The target is the HTH-type transcriptional regulator RutR from Aureliella helgolandensis.

Target sequence: MRLTDRKRAAIIAAAIGAFAEHGFDNTSMDQIAQGAGASKTTVYNHFPTKDDLFTAIIQQMITQADVSLEYPYDASIPLEQQLSHIAKTITSAVSAPEFQSLARIVFSRIIAAPQYGGLLAEQTDLLDAKVVAWLRAAHRDGQISVPQPELAAEQFIGTLVSYALWLPLMNFTKKMHTTSQEAFLNEVVTRFLKAYAPK

Starting minibinder sequence: MSFFRRMVEMMQIIYKNIDDFDDDSDDDDDSVDDFVKVLQKNGISKKKAKKFAKFMLFSLEYIFQYYNFFFFLADQ

Here is the predicted structure of the unmutated complex.
Amino acid sequence: MRLTDRKRAAIIAAAIGAFAEHGFDNTSMDQIAQGAGASKTTVYNHFPTKDDLFTAIIQQMITQADVSLEYPYDASIPLEQQLSHIAKTITSAVSAPEFQSLARIVFSRIIAAPQYGGLLAEQTDLLDAKVVAWLRAAHRDGQISVPQPELAAEQFIGTLVSYALWLPLMNFTKKMHTTSQEAFLNEVVTRFLKAYAPK
Amino acid sequence: MSFFRRMVEMMQIIYKNIDDFDDDSDDDDDSVDDFVKVLQKNGISKKKAKKFAKFMLFSLEYIFQYYNFFFFLADQ
């Protein structure tokens, strides 16, 4: 890793910590530079504004959600096994403590700064596309009946992400503790495959 | 349209219209306290942040039940 890449990563990490601790408005570029062990000039060379840092945090959050999202359809593997792997990959990514910390920073800022909504939406469309591709391939192979694969992907991802990200983000886990994540994932996969069984 | 896009749009609509929502039934439900603290760090008043967080939680519970209900109907 180049020195420049290490400095950039250190600045982003310091910004994440400072925004989590003090909030976006109460964090200065000087505080970020100090936390990163970098000069103010170095920080400005990488990120001309605090908003540029926030954009980088959004991109890091999306990259973490998109990690290891390769779902080639394989006709030789049982559908339940393939879809369970997809479900586990998605929920593990978005339920990770690091991802949830990023999500709290990002979503709390986006509600008051709507100009960032488009960036987030563009990147999250890529997640849906990978699930859509798997559904299309399984449908083409005759193994499921999914005439609207975009809708089905939204249903699948929406159920998983609501449980694994959105409810915990609101600190709702105290009320949801009666169902393990594994049991929930198994239920979603089973119901989804039953709902879209071949006709 | 992705589920994340729908969620972001819903969050922004709720926030824009939050003063129109009547939620005067105060309770000591702390289920959203962590999110309220994050919102306050971003300059949102405690009252507005708590109101927003409660409506977001209500909306998420409804959406969660809607997706489960949808799968149940398709299973029939």

All structures and binding outcomes here are computed predictions, and none comes from an experiment.

## Step 1: Met56→Phe

Met56→Phe, in the binder's third helix, leaves predicted affinity about where it was. The methionine rests against target Met170, and the ring keeps that contact while also reaching Trp166. Binder Leu60 loses Met170, however, so the packing may simply be redistributed. The starting design remains the running best.

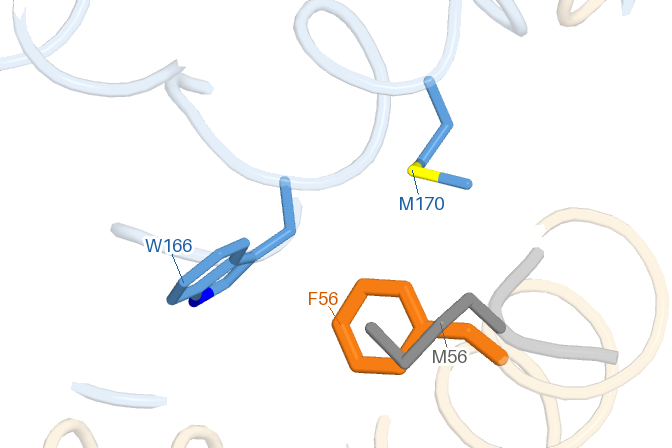
Met56→Phe beside target Trp166 and Met170, with the old side chain gray, the new one orange and target residues blue. Each close-up shows one of several predicted models, with close polar atoms joined by dashes; the text goes by what most predictions agree on, which may be fewer bonds.

## Step 2: Ala74→Asn

Ala74→Asn scores level with the running best and is not kept. In the binder's C-terminal tail, alanine touches target Ala195, whereas the polar asparagine finds no lasting partner. That small contact seems to be worth little.

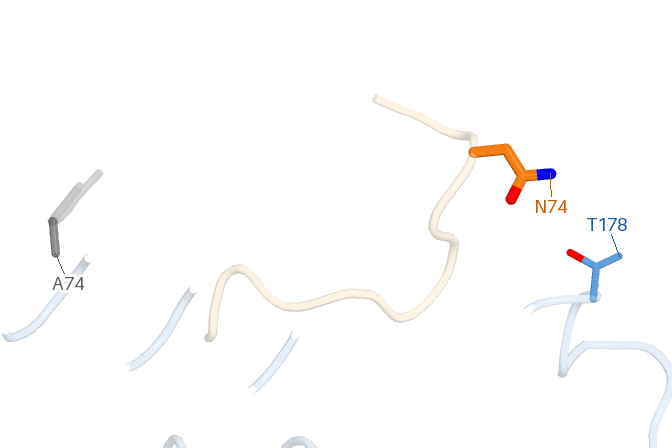
Ala74→Asn near target Thr178, with the old binder overlaid on the new pose.

## Step 3: Met11→Ile/Ala74→Leu

With Met11→Ile/Ala74→Leu, predicted affinity holds steady, and neither mutation is retained. Met11, in the first helix, lies against target Phe107, Ile111 and Trp166; the shorter, branched isoleucine misses Phe107. In the tail, leucine meets target Ala195 just as alanine does.

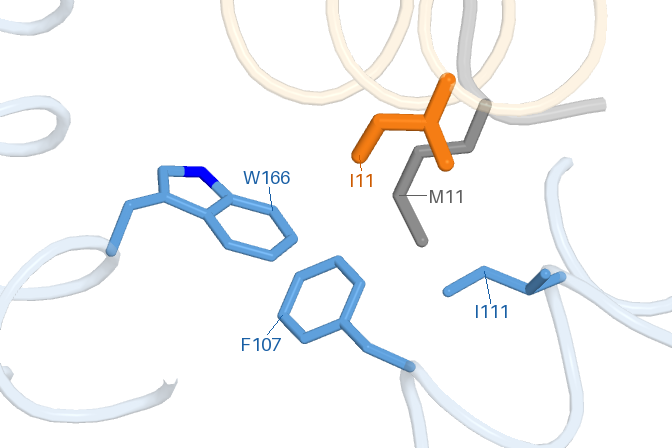
Met11→Ile among target Phe107, Ile111 and Trp166.

## Step 4: Val38→Ala

Predicted affinity rises with Val38→Ala, which becomes the running best. Both side chains sit against target Arg104 from the second helix. With alanine, binder Asp34 also reaches Arg104 and binder Asp33 meets target Asn171, although the salt bridge from binder Asp29 to target Lys175 goes. Removing bulk may let the helix settle better, and alanine also favors helices more than valine does.

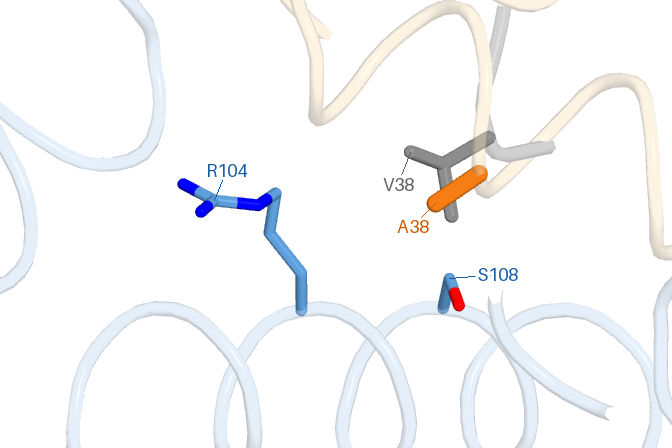
Val38→Ala next to target Arg104 and Ser108.

## Step 5: Phe72→Thr

Phe72→Thr makes no real difference to predicted affinity and is set aside. Either residue only grazes target Arg191 from the tail, which probably explains why such a change in size and polarity goes unnoticed.

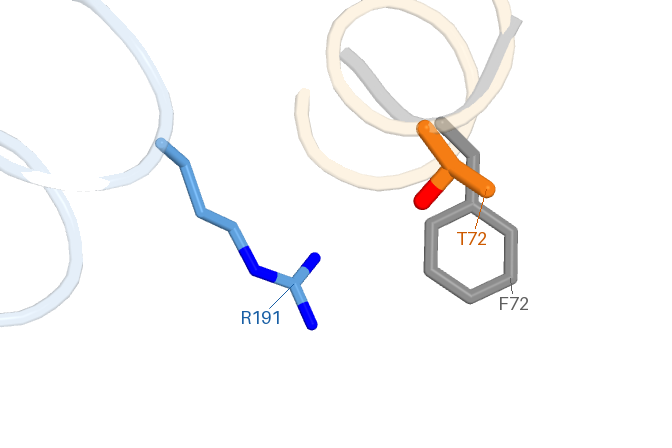
Phe72→Thr near target Arg191.

## Step 6: Leu39→Trp

Leu39→Trp scores below the running best and is dropped. Leucine, in the second helix, fits against target Ser108 and Ile111. The mutant cannot be placed reliably on the target, so its contacts are unknown, but a plausible reading is that the indole is too large for this space.

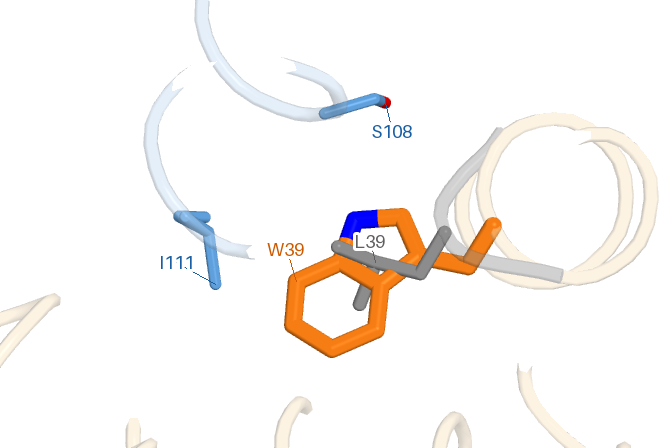
Leu39→Trp with target Ser108 and Ile111.

## Step 7: Phe4→Trp/Arg6→Tyr/Ala38→Gly/Asn42→Ser

Under Phe4→Trp/Arg6→Tyr/Ala38→Gly/Asn42→Ser, predicted affinity falls, and the set is discarded. In the running best, Phe4 nestles among target Thr124, Val161, Leu165 and Trp166, and Arg6 pairs with target Glu154. Ala38 touches target Arg104, while Asn42 hydrogen-bonds to target Ser108.

No dependable model of the mutant complex emerges. Crowding at position 4, the lost charge at 6, a helix loosened by glycine or serine's shorter reach could each contribute, and this step cannot separate them.

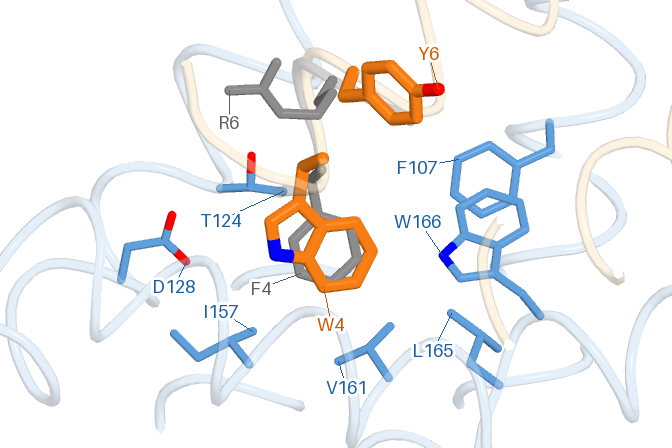
Phe4→Trp and Arg6→Tyr, with target residues including Thr124, Val161, Leu165 and Trp166.

## Step 8: Ala74→Pro

Ala74→Pro scores about even with the running best, which stays as it is. Proline gives up alanine's contact with target Ala195, and neighboring binder Asp75 loses its salt bridge to target Lys194. As in step 2, the tail's contacts look dispensable.

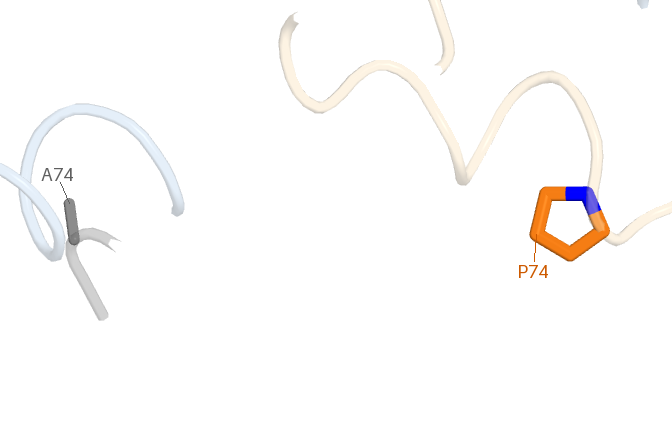
Ala74→Pro, with the old binder overlaid on the new pose and no target residue near enough to draw.

## Step 9: Leu60→Ile

Predicted affinity is essentially unchanged by Leu60→Ile, so leucine stays. Both isomers contact target Trp166 from the third helix. Isoleucine adds target Leu167, but contacts lapse elsewhere, including that of binder Asp33 with target Asn171, possibly offsetting the gain.

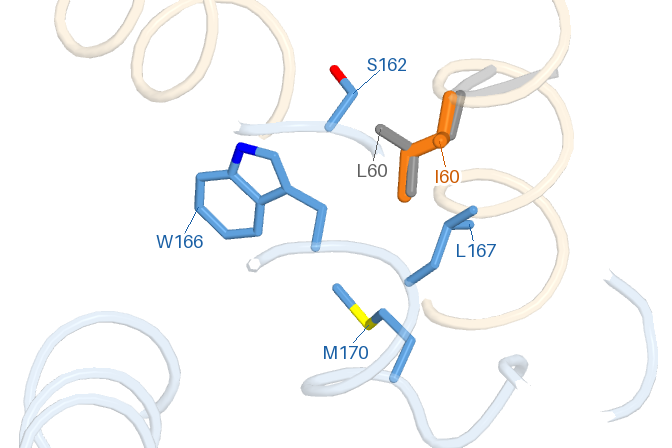
Leu60→Ile among target Ser162, Trp166, Leu167 and Met170.

## Step 10: Asp29→Asn/Lys41→Arg/Asn42→Gln/Phe70→Gln

The combination Asp29→Asn/Lys41→Arg/Asn42→Gln/Phe70→Gln roughly ties with the running best and is not carried forward. In the second helix, Arg41 repeats lysine's hydrogen bonds to the backbone of target Ala20 and Glu21. Gln42 lies along target Ser108, Arg109 and Ala112 but lacks asparagine's hydrogen bond to Ser108. Binder positions 29, in a loop, and 70, in the third helix, have little or no target contact either way.

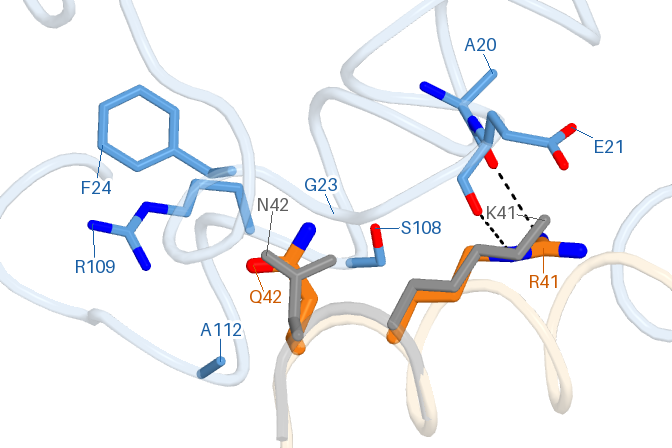
Lys41→Arg and Asn42→Gln, with target residues including Ala20, Glu21, Ser108 and Arg109.

## Step 11: Phe71→Ile

Phe71→Ile leaves predicted affinity flat, and the running best stands. At the start of the tail, the ring touches target Gln155, Arg191 and Phe192, while isoleucine keeps only Arg191. The broader aromatic contact apparently adds little.

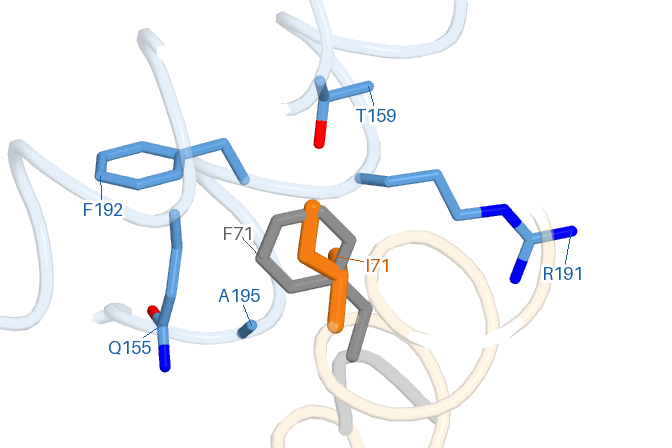
Phe71→Ile, with target residues including Gln155, Arg191 and Phe192.

## Step 12: Met11→Ala/Lys54→Phe

Met11→Ala/Lys54→Phe scores below the running best and is rejected. Met11 spans target Phe107, Ile111 and Trp166, whereas Lys54, in the third helix, only brushes target Phe172. The mutant's placement is too uncertain to read contacts from. Alanine could leave the hydrophobic patch around position 11 poorly covered, but the new phenylalanine cannot be ruled out as a cause.

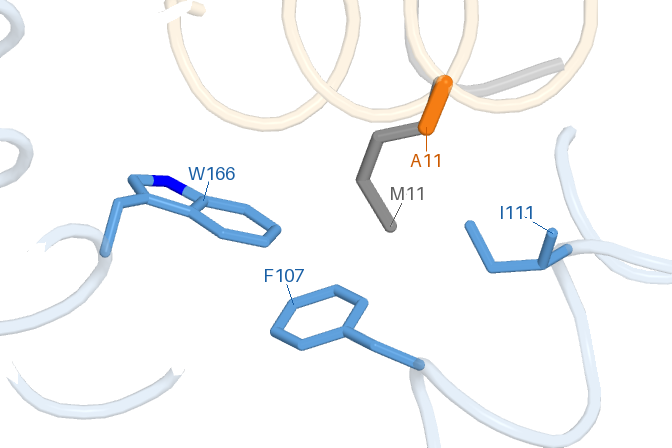
Met11→Ala with target Phe107, Ile111 and Trp166.

## Step 13: Arg5→His

After Arg5→His, predicted affinity is much the same, and arginine is retained. Histidine preserves this first-helix position's contact with target Ala121 but loses the salt bridge to Asp125, and binder Ser2 stops hydrogen-bonding to that aspartate. These polar links may contribute little because water competes for them.

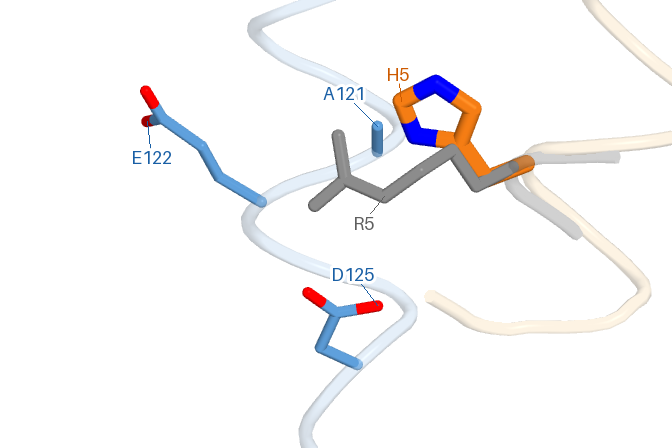
Arg5→His beside target Ala121, Glu122 and Asp125.

## Step 14: Phe3→Tyr

Phe3→Tyr scores above the running best and replaces it. At the start of the first helix, phenylalanine lies against target Gly158, Val161 and Trp166. Tyrosine keeps Gly158 and Val161, adds Glu154 and Ile157, and hydrogen-bonds to Trp166, while its backbone bonds to target Asp128. The likely advantage is that the hydroxyl finds a polar partner while the ring still covers the surface left open by glycine.

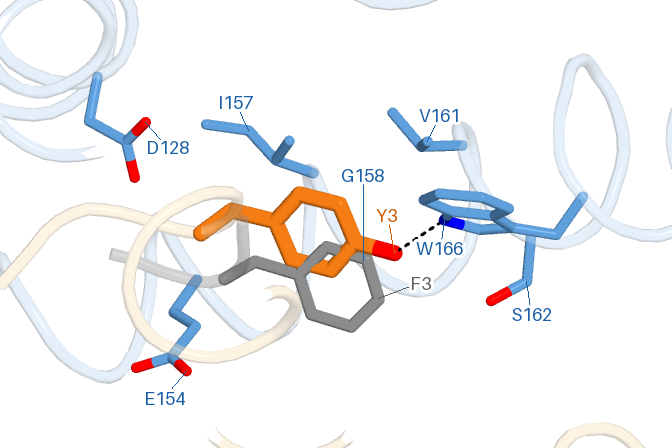
Phe3→Tyr, with target residues including Asp128, Ile157, Gly158 and Trp166.

## Step 15: Val8→Ile/Gln12→Leu/Asn42→Glu/Phe71→Ile

With Val8→Ile/Gln12→Leu/Asn42→Glu/Phe71→Ile, predicted affinity rises, and all four mutations join the running best. In the first helix, Ile8 adds target Ala121 to valine's contacts with Gly117 and Leu120. Leu12 trades a hydrogen bond to the backbone of target Pro114 for nonpolar packing across Ile110, Ile111 and Pro114.

Glu42 gives up the hydrogen bond to target Ser108, but gains one to the backbone of target Phe24 and a salt bridge with Arg109. Ile71 touches target Arg191, where Phe71 by now has no stable contact. Fuller packing and charge pairing are both plausible causes, though no single mutation can be credited. Phe71→Ile alone is neutral in step 11.

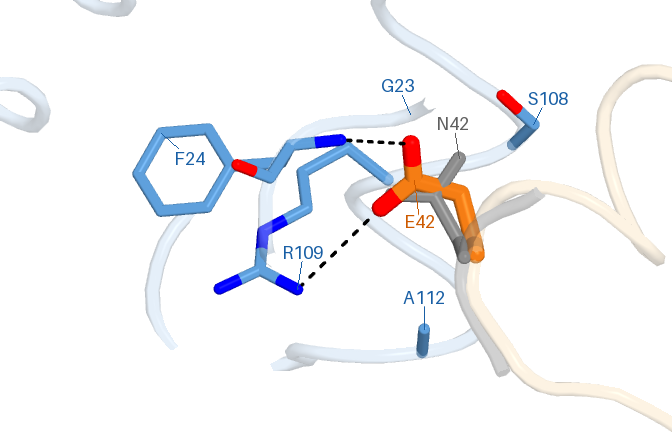
Asn42→Glu, with target residues including Phe24, Ser108 and Arg109.

## Step 16: Phe4→Met

Phe4→Met scores on a par with the running best and is not adopted. Methionine keeps the ring's contacts with target Phe107 and Thr124, loses Leu127, Val161, Leu165 and Trp166, and picks up Leu120. A flexible hydrophobic chain seems adequate, though the contacts do not explain why those losses cost so little.

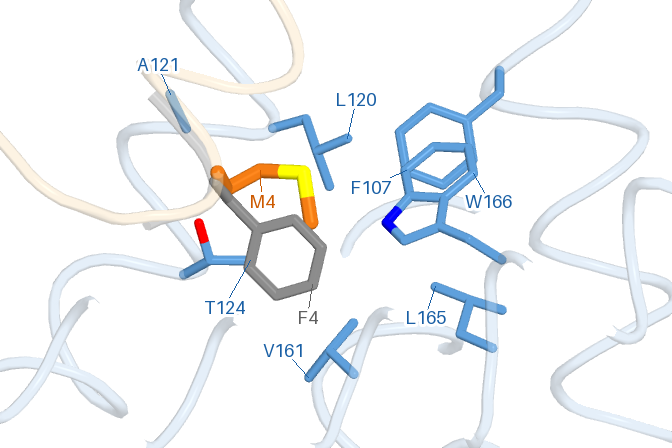
Phe4→Met, with target residues including Phe107, Leu120, Thr124 and Trp166.

## Step 17: Met56→Phe/Phe64→Leu

Met56→Phe/Phe64→Leu scores above the running best and is carried forward. Both third-helix positions keep their target partners: Trp166 and Met170 for 56, and Ser162 for 64. Between them, binder Leu60 gains target Ser162 and Leu167, and farther along, binder Phe70 meets target Gln155. Shifting bulk along the helix may seat it better. Met56→Phe is neutral in step 1, but on a different background, so either mutation or their pairing could be responsible.

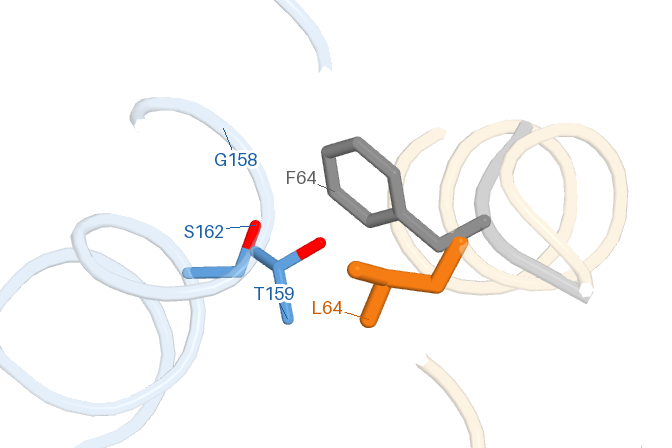
Phe64→Leu beside target Gly158, Thr159 and Ser162.

## The overall best and what the target favors

The step 17 design is the overall best, with predicted affinity far above the start and a confidently modelled interface. It carries Phe3→Tyr/Val8→Ile/Gln12→Leu/Val38→Ala/Asn42→Glu/Met56→Phe/Phe64→Leu/Phe71→Ile.

Final sequence: MSYFRRMIEMMLIIYKNIDDFDDDSDDDDDSVDDFVKALQKEGISKKKAKKFAKFFLFSLEYILQYYNFFIFLADQ

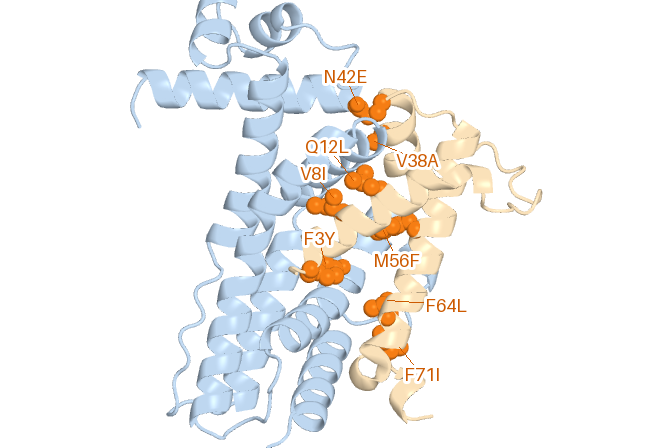
The final complex, with the target pale blue, the binder pale orange and side chains that differ from the start as orange spheres.

The predictions favor a binder that covers the hydrophobic surface around target Phe107, Ile111 and Trp166. On the first helix, that means tyrosine at 3 for both packing and hydrogen bonding, phenylalanine or methionine at 4, and a substantial nonpolar residue at 11. Ile8 and Leu12 extend this face, although their support comes from a combined step.

On the second helix, the models favor a small alanine at 38, leucine at 39 and a long, basic hydrogen-bond donor at 41. Glutamate at 42 complements target Arg109, again as part of a group. On the third helix, Phe56 and Leu64 are favored together, flanking an aliphatic residue at 60.

The predictions argue against tryptophan at 39, and against the combinations that strip position 11 to alanine or enlarge 4 while changing 6, 38 and 42. Changing the tail alone makes little difference to predicted affinity, so effort looks better spent on the fit of the helices.